# Reshaping a minibinder for a Dictyoglomus DUF4387 protein

The target is a DUF4387 domain-containing protein from Dictyoglomus.

Target sequence: MRHKLIDLAKVIRTKNSGPFILTIDIIFKDSYVYKRLKEIDYFSKVWWAQVYGINLDDVISVIYFDPVSAVKANIKRRVPSGSPGDTDVYGAQQHAPLLEVEIDV

Starting minibinder: SREYEELKRWLRENGADEIFEALEKIVELFFGNDDEEKIDFEEIDRLLSRVRKFFGGDEEKIGEALTIVAEQI

Structure prediction before any mutation:
Amino acid sequence: MRHKLIDLAKVIRTKNSGPFILTIDIIFKDSYVYKRLKEIDYFSKVWWAQVYGINLDDVISVIYFDPVSAVKANIKRRVPSGSPGDTDVYGAQQHAPLLEVEIDV
Amino acid sequence: SREYEELKRWLRENGADEIFEALEKIVELFFGNDDEEKIDFEEIDRLLSRVRKFFGGDEEKIGEALTIVAEQI
Repeated sequence: MRHKLIDLAKVIRTKNSGPFILTIDIIFKDSYVYKRLKEIDYFSKVWWAQVYGINLDDVISVIYFDPVSAVKANIKRRVPSGSPGDTDVYGAQQHAPLLEVEIDV
Repeated sequence: SREYEELKRWLRENGADEIFEALEKIVELFFGNDDEEKIDFEEIDRLLSRVRKFFGGDEEKIGEALTIVAEQI
């Protein structure tokens, strides 16, 4: 049965971890769902690259943390050189690719 | 959050401020770091051991406590 990721997650949080790195944290509501998704490596580097429309080489790391039923991804952002943006606005939009994600669980 | 303040108060009333601080440190160590190499998993495991001793190994309660703290940051 397909579920929206935003309905399976208790927390979806993004932050800038430097001028070129976006960090995404997802905490799942149900540890059983988390464990099943971790077991099949659902949030693989390939998956993150496809969701964010980036090269596989730009997905730096994917880290699972069982005590909280969480997955963390770090990805490279390619921004124009010398682009002075309000990071609060861009930060609020950085989880937008995840809003339409559906997972068959 | 209300749950965060309730957890903090409950641990304080049980003389377990250090357990609340351990929960906060675990969350900070994992979610406060952007680089896998910077995440001190040895320290996380040490703090988790102290937390498990307090909760009697109840992994469900530990997970709930960590999530409450993580939502607050």

All structures and binding effects described here are computed predictions, and none is an experimental measurement.

## 1. What does proline do at loop position 36?

Glu36→Pro replaces a binder glutamate that rests against the target's Ile63. The variant is predicted to bind better than the start and becomes the best design so far. Pro36 meets target Asn74 instead, while binder Ile73 loses its backbone hydrogen bond to target Arg13. The gain may owe as much to removing glutamate as to adding proline.

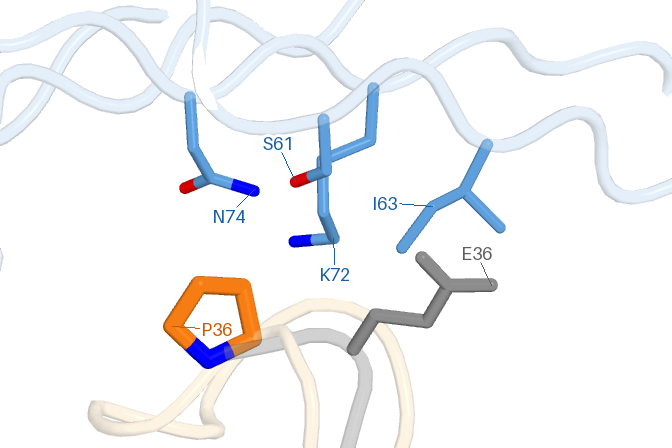
Glu36→Pro, with the old side chain in gray, the new one in orange, and target Ser61, Ile63, Lys72 and Asn74 in blue. Throughout, dashed lines are the polar contacts of just the one model drawn; only those that persist from model to model count as bonds in the text.

## 2. How does valine compare at position 44?

In the binder's third helix, Ile44→Val shortens a side chain that touches target Phe65. Predicted binding is far weaker, so isoleucine stays. Valine still reaches Phe65, and binder Asp34 even gains a salt bridge to target Lys15, so the contacts do not explain the drop.

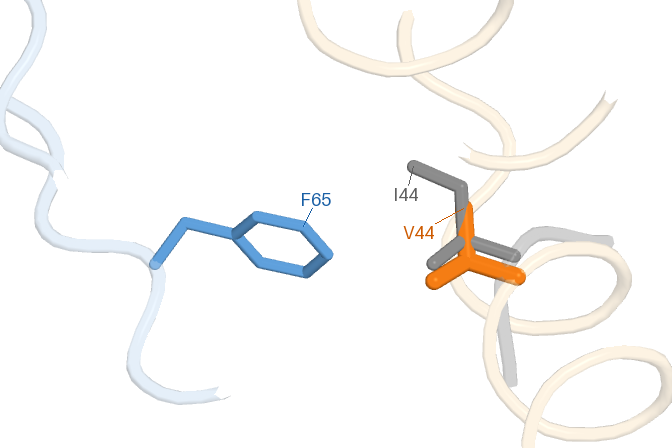
Ile44→Val beside the target's Phe65.

## 3. What happens with alanine at position 30?

Phe30→Ala removes a ring in the binder's second helix that lies against target Ile63, Phe65 and Lys72. Phe30 also makes a backbone hydrogen bond to that lysine. The mutant underperforms badly in silico and is dropped. It cannot be placed reliably on the target, suggesting that the ring is an anchor.

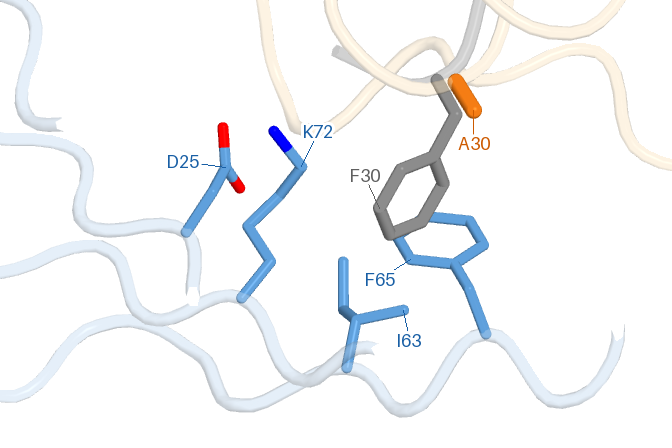
Phe30→Ala with target Asp25, Ile63, Phe65 and Lys72.

## 4. Does a ring at position 67 matter?

Thr67→Phe enlarges a residue in the binder's fourth helix that contacts target Lys10. Predicted binding is about the same, and threonine is retained. The ring reaches target Val11 and Ile27 as well as Lys10, but binder Glu71 stops resting on Lys10 and Val11. The gains and losses may simply cancel.

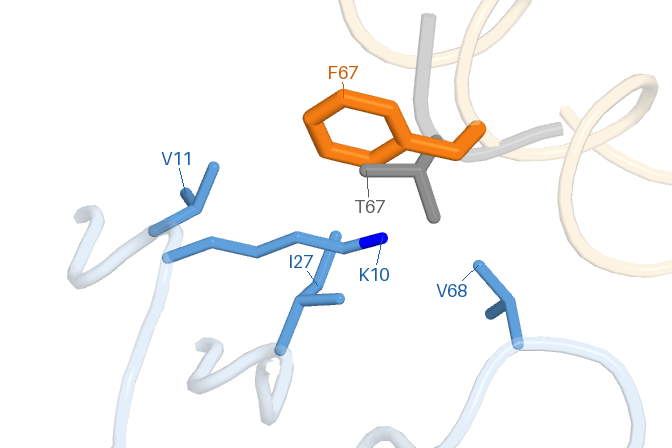
Thr67→Phe near target Lys10, Val11, Ile27 and Val68.

## 5. How does tyrosine fare at position 71?

A turn further along, Glu71→Tyr swaps out a binder glutamate that leans on target Lys10 and Val11. This design is predicted to bind more weakly and is set aside. Tyrosine only grazes target Val11 and Arg13. A flexible, acidic side chain probably suits this positively charged patch better.

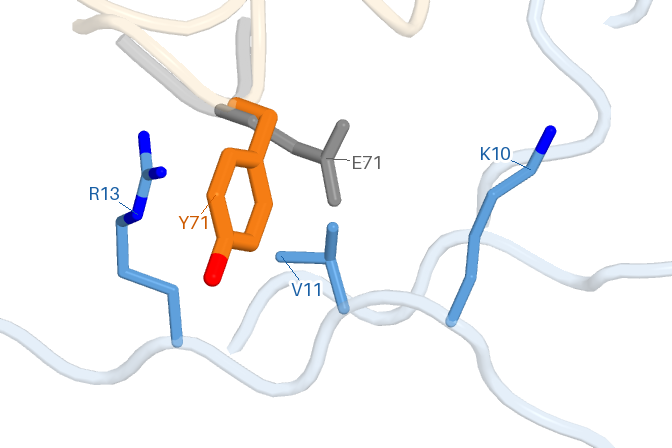
Glu71→Tyr alongside target Lys10, Val11 and Arg13.

## 6. What does a hydroxyl do at position 31?

Phe31→Tyr alters a residue in the binder's second helix that sits against target Asp25, Ile27, Val68 and Ala70, with a backbone hydrogen bond to Lys15. The variant is predicted to bind far worse, so Phe31 remains. Tyrosine loses Ile27 and Ala70, and binder Ile26 separates from target Phe65. The site may have little room for a polar tip.

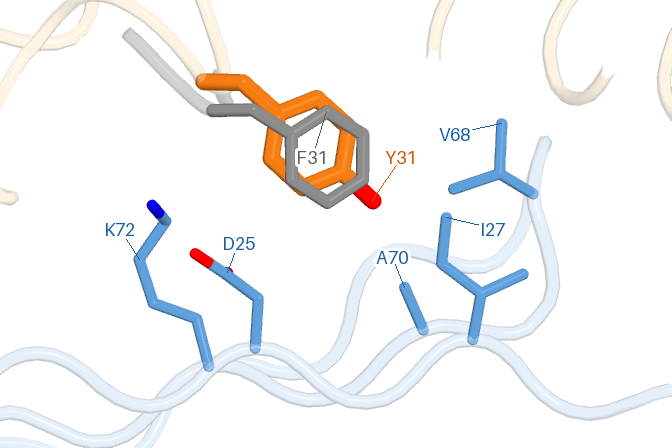
Phe31→Tyr among target Asp25, Ile27, Val68, Ala70 and Lys72.

## 7. Serine or proline at position 36?

Pro36→Ser exchanges the binder's loop proline, which touches target Asn74, for a small polar residue. The two perform about equally in silico, and proline is kept. Serine contacts target Lys72, while binder Ile73 regains its bond to target Arg13 and binder Glu71 leaves target Val11. The earlier gain therefore seems to come from losing glutamate rather than from proline's rigidity.

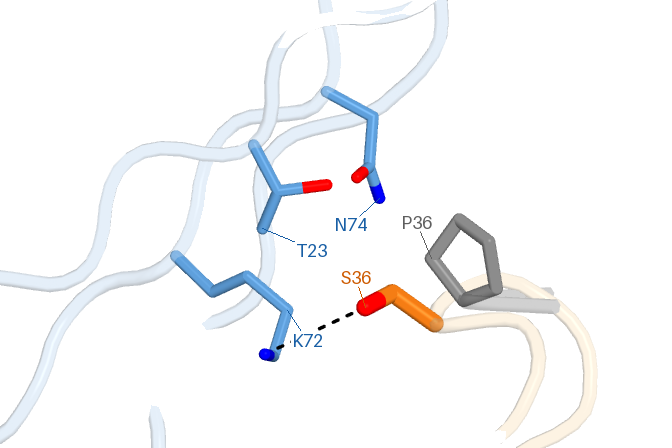
Pro36→Ser with target Thr23, Lys72 and Asn74.

## 8. What about a branched side chain at position 31?

Phe31→Ile replaces the binder ring that contacts target Asp25, Ile27, Val68 and Ala70. Modelled binding weakens sharply, and the mutation is discarded. Isoleucine holds only Asp25 and Ile27 and lacks the backbone bond to target Lys15, though binder Ile73 bonds to target Arg13 again. Hydrophobicity without the ring's reach appears insufficient.

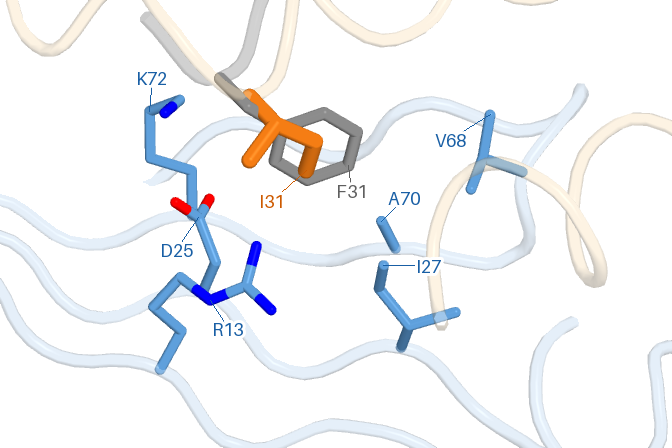
Phe31→Ile amid target Arg13, Asp25, Ile27, Val68, Ala70 and Lys72.

## 9. How does methionine compare at position 30?

Phe30→Met puts a flexible chain where the binder's ring meets target Ile63, Phe65 and Lys72. It underperforms the best design so far in silico and is not kept. Methionine preserves Phe65 and Lys72, including the backbone bond, but misses Ile63. Binder Phe31 also trades target Ile27 for Phe65. The penalty is milder than alanine's, plausibly because methionine fills more of the space.

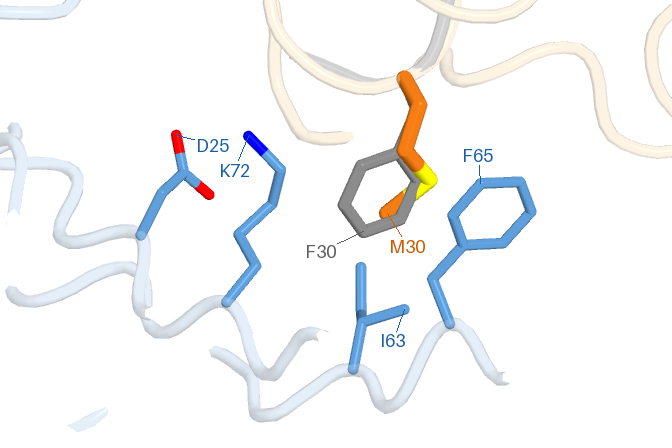
Phe30→Met next to target Asp25, Ile63, Phe65 and Lys72.

## 10. What does leucine change at the chain's end?

Ile73→Leu moves the branch point of the binder's C-terminal side chain, which only brushes target Arg13. The prediction is essentially unchanged, so isoleucine stays. Leucine's contact is just as faint, suggesting a peripheral position. A new salt bridge from binder Asp34 to target Lys15 brings no evident benefit.

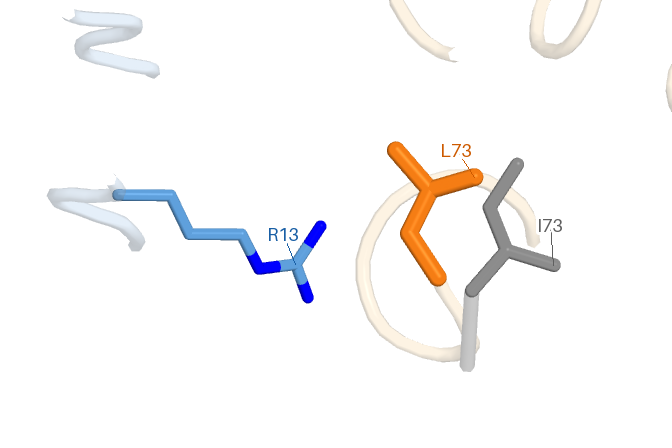
Ile73→Leu near the target's Arg13.

## 11. How does a larger ring fare at position 31?

Phe31→Trp expands the binder side chain nestled against target Asp25, Ile27, Val68 and Ala70. The result is predicted to bind much more weakly and is dropped. Tryptophan loses Ala70, yet adds a hydrogen bond to Asp25 and reaches target Phe65. Taken with tyrosine and isoleucine, this suggests a site closely matched to phenylalanine's shape.

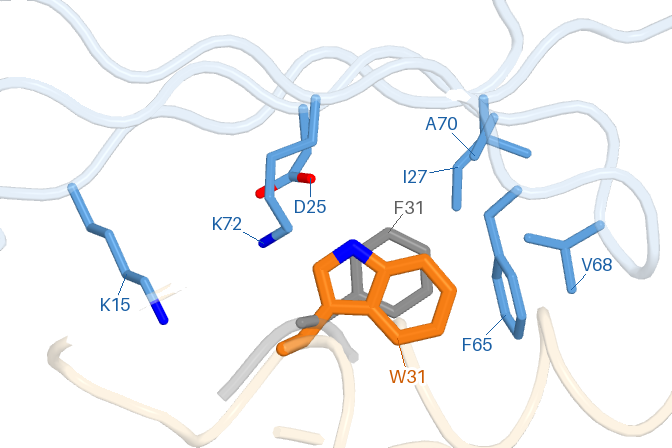
Phe31→Trp with target residues including Asp25, Ile27, Phe65, Val68 and Ala70.

## 12. Does reversing the charge at position 64 matter?

Glu64→Arg changes a residue in the binder's fourth helix that has no lasting contact with the target. The mutant outperforms in silico and becomes the best design so far. Arginine makes no stable contact either, but binder Asp34 gains a salt bridge to target Lys15, and binder Ile73 a backbone bond to target Arg13. Both have appeared before without a benefit, so the cause is unclear and may involve longer-range electrostatics.

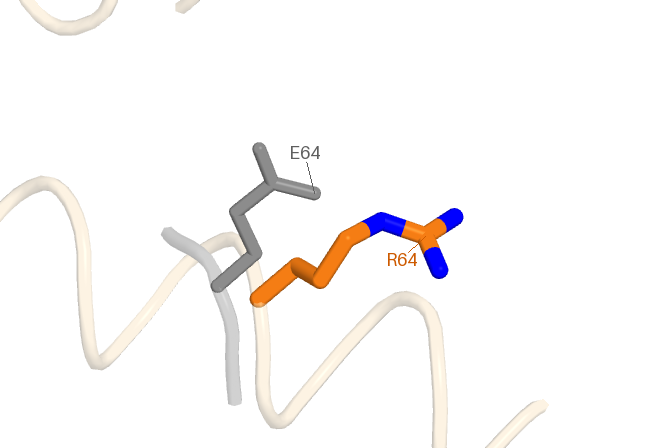
Glu64→Arg, with no target residue close enough to be drawn.

## 13. What does glycine do at position 70?

Ala70→Gly removes a methyl group from the binder's fourth helix, where the backbone hydrogen-bonds to target Arg13. Binding is predicted to be far worse, and alanine is retained. The hydrogen bond survives, so the cost may lie in glycine's tendency to destabilize helices.

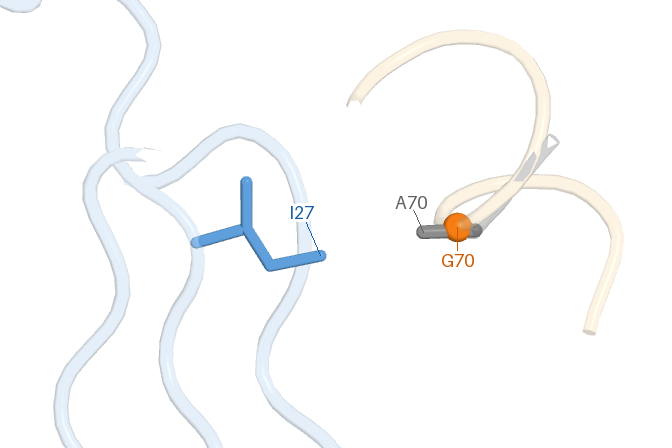
Ala70→Gly beside target Ile27.

## 14. How does histidine fare at position 26?

In the binder's second helix, Ile26→His replaces a side chain pressed against target Phe65. This variant underperforms by a wide margin in silico and is set aside. No dependable bound arrangement emerges. A polar ring is probably a poor substitute in the hydrophobic cluster around Phe65.

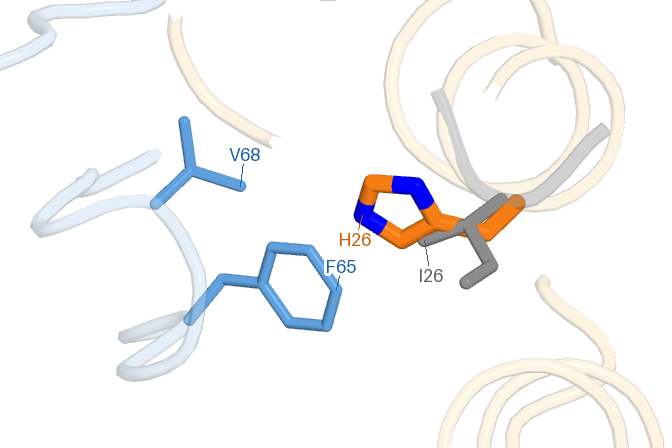
Ile26→His near target Phe65 and Val68.

## 15. What happens with arginine at position 63?

Gly63→Arg adds a long, charged side chain where the binder's fourth helix just skims target Pro67. The design is predicted to bind more tightly and is carried forward. Arg63 hydrogen-bonds to the backbone of target Lys29 and lies against Ser31 and Val68. Binder Phe41 also meets target Phe65, although binder Ile73 loses its bond to target Arg13. Arginine likely helps by extending the interface.

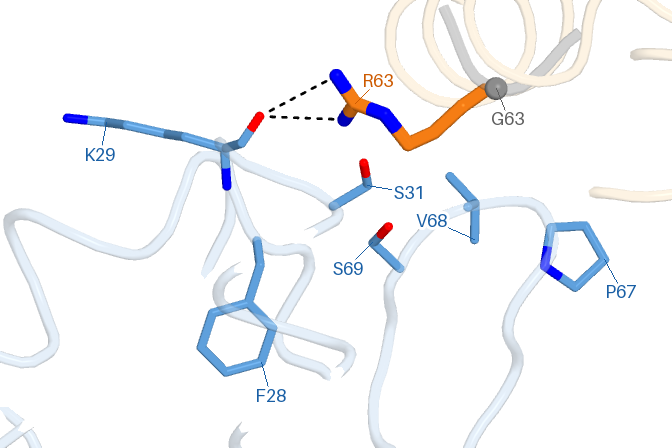
Gly63→Arg with target Phe28, Lys29, Ser31, Pro67, Val68 and Ser69.

## 16. Alanine or arginine at position 63?

Arg63→Ala substitutes a small, helix-friendly residue for the binder arginine that reaches target Lys29, Ser31 and Val68. Predicted binding falls steeply, so arginine stays. Alanine makes only glancing contact with target Pro67 and Val68, and binder Glu71 loses its salt bridge to target Lys10. Arginine's advantage thus seems to go beyond steadying the helix.

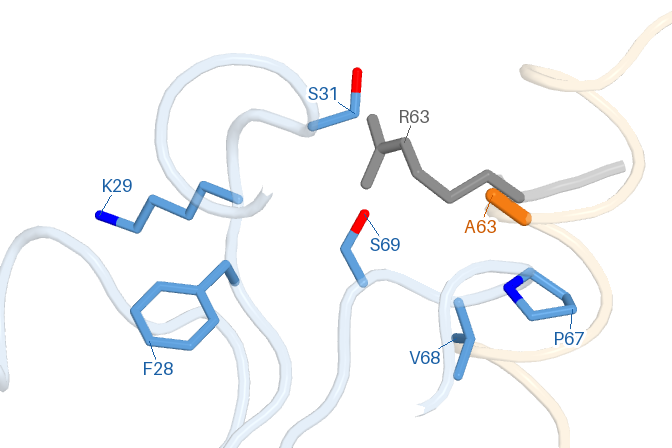
Arg63→Ala with target residues including Lys29, Ser31, Pro67 and Val68.

## 17. What about a small polar residue at position 63?

Arg63→Ser offers a hydroxyl in place of the binder side chain that bonds to target Lys29 and touches Ser31 and Val68. It is predicted to bind far worse and is not adopted. Serine bonds to the backbone of target Pro67 instead. Binder Ile73 recovers its bond to target Arg13, but binder Phe41 and Glu71 lose target Phe65 and Val11, respectively. Length appears to matter here.

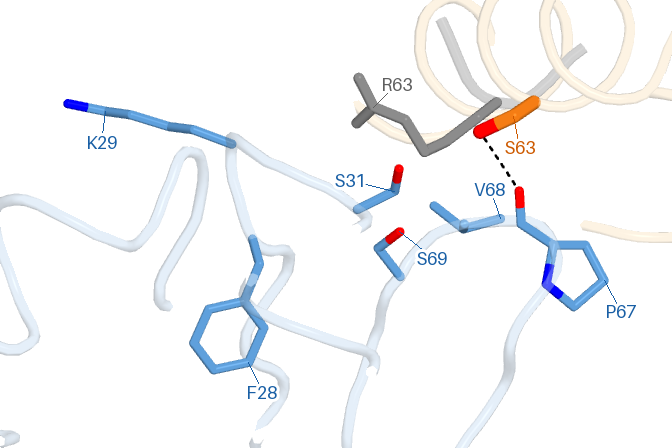
Arg63→Ser with target residues including Lys29, Ser31, Pro67 and Val68.

## 18. What does tryptophan do at position 66?

Leu66→Trp enlarges a side chain in the binder's fourth helix that sits on target Pro67 and Val68. The mutant underperforms heavily in silico, leaving leucine in place. Its position on the target becomes uncertain, perhaps because the bulky ring cannot fit against that target loop.

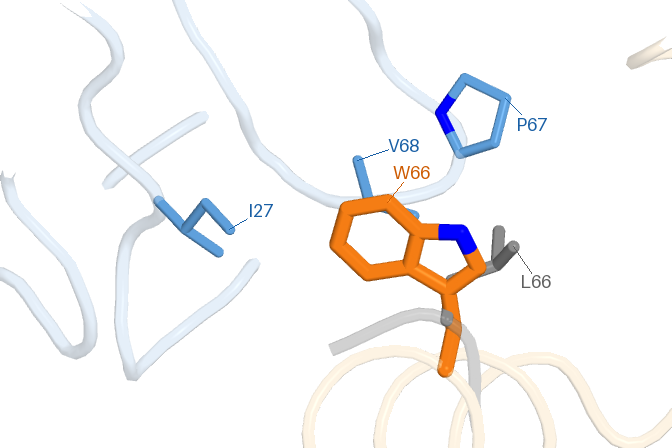
Leu66→Trp beside target Ile27, Pro67 and Val68.

## What does this target want from a binder?

The best design overall carries Glu36→Pro + Gly63→Arg + Glu64→Arg. It is predicted to bind far better than the start, with a confidently modelled interface.

Final sequence: SREYEELKRWLRENGADEIFEALEKIVELFFGNDDPEKIDFEEIDRLLSRVRKFFGGDEEKIRRALTIVAEQI

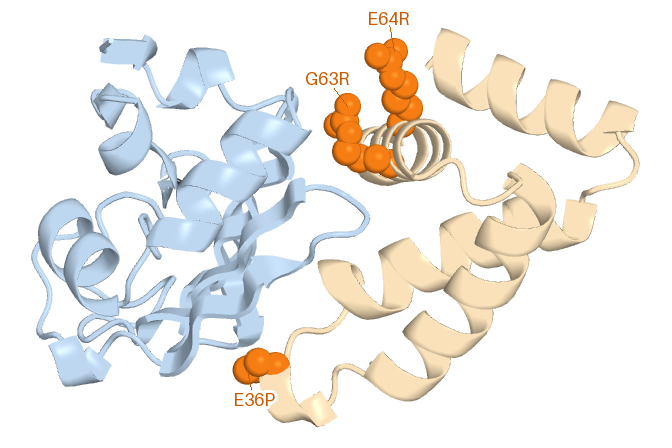
The final complex, with the target in pale blue, the binder in pale orange and the side chains that differ from the start as orange spheres.

The predictions favor a closely fitted hydrophobic center. Binder Ile26, Phe30 and Ile44 gather around target Phe65, binder Phe31 fills the site by target Ile27 and Ala70, and binder Leu66 covers target Pro67 and Val68. Phenylalanine is preferred over every alternative tried at positions 30 and 31.

Around that center, they favor a long arginine at binder position 63 reaching the backbone of target Lys29, alanine at 70, and glutamate at 71 beside target Lys10. Binder position 64 prefers arginine to glutamate, position 36 accepts proline or serine, and positions 67 and 73 tolerate the swaps tried.

The changes to avoid, by these predictions, are shrinking, enlarging or adding polarity to the central side chains, shortening Arg63, and putting glycine at position 70.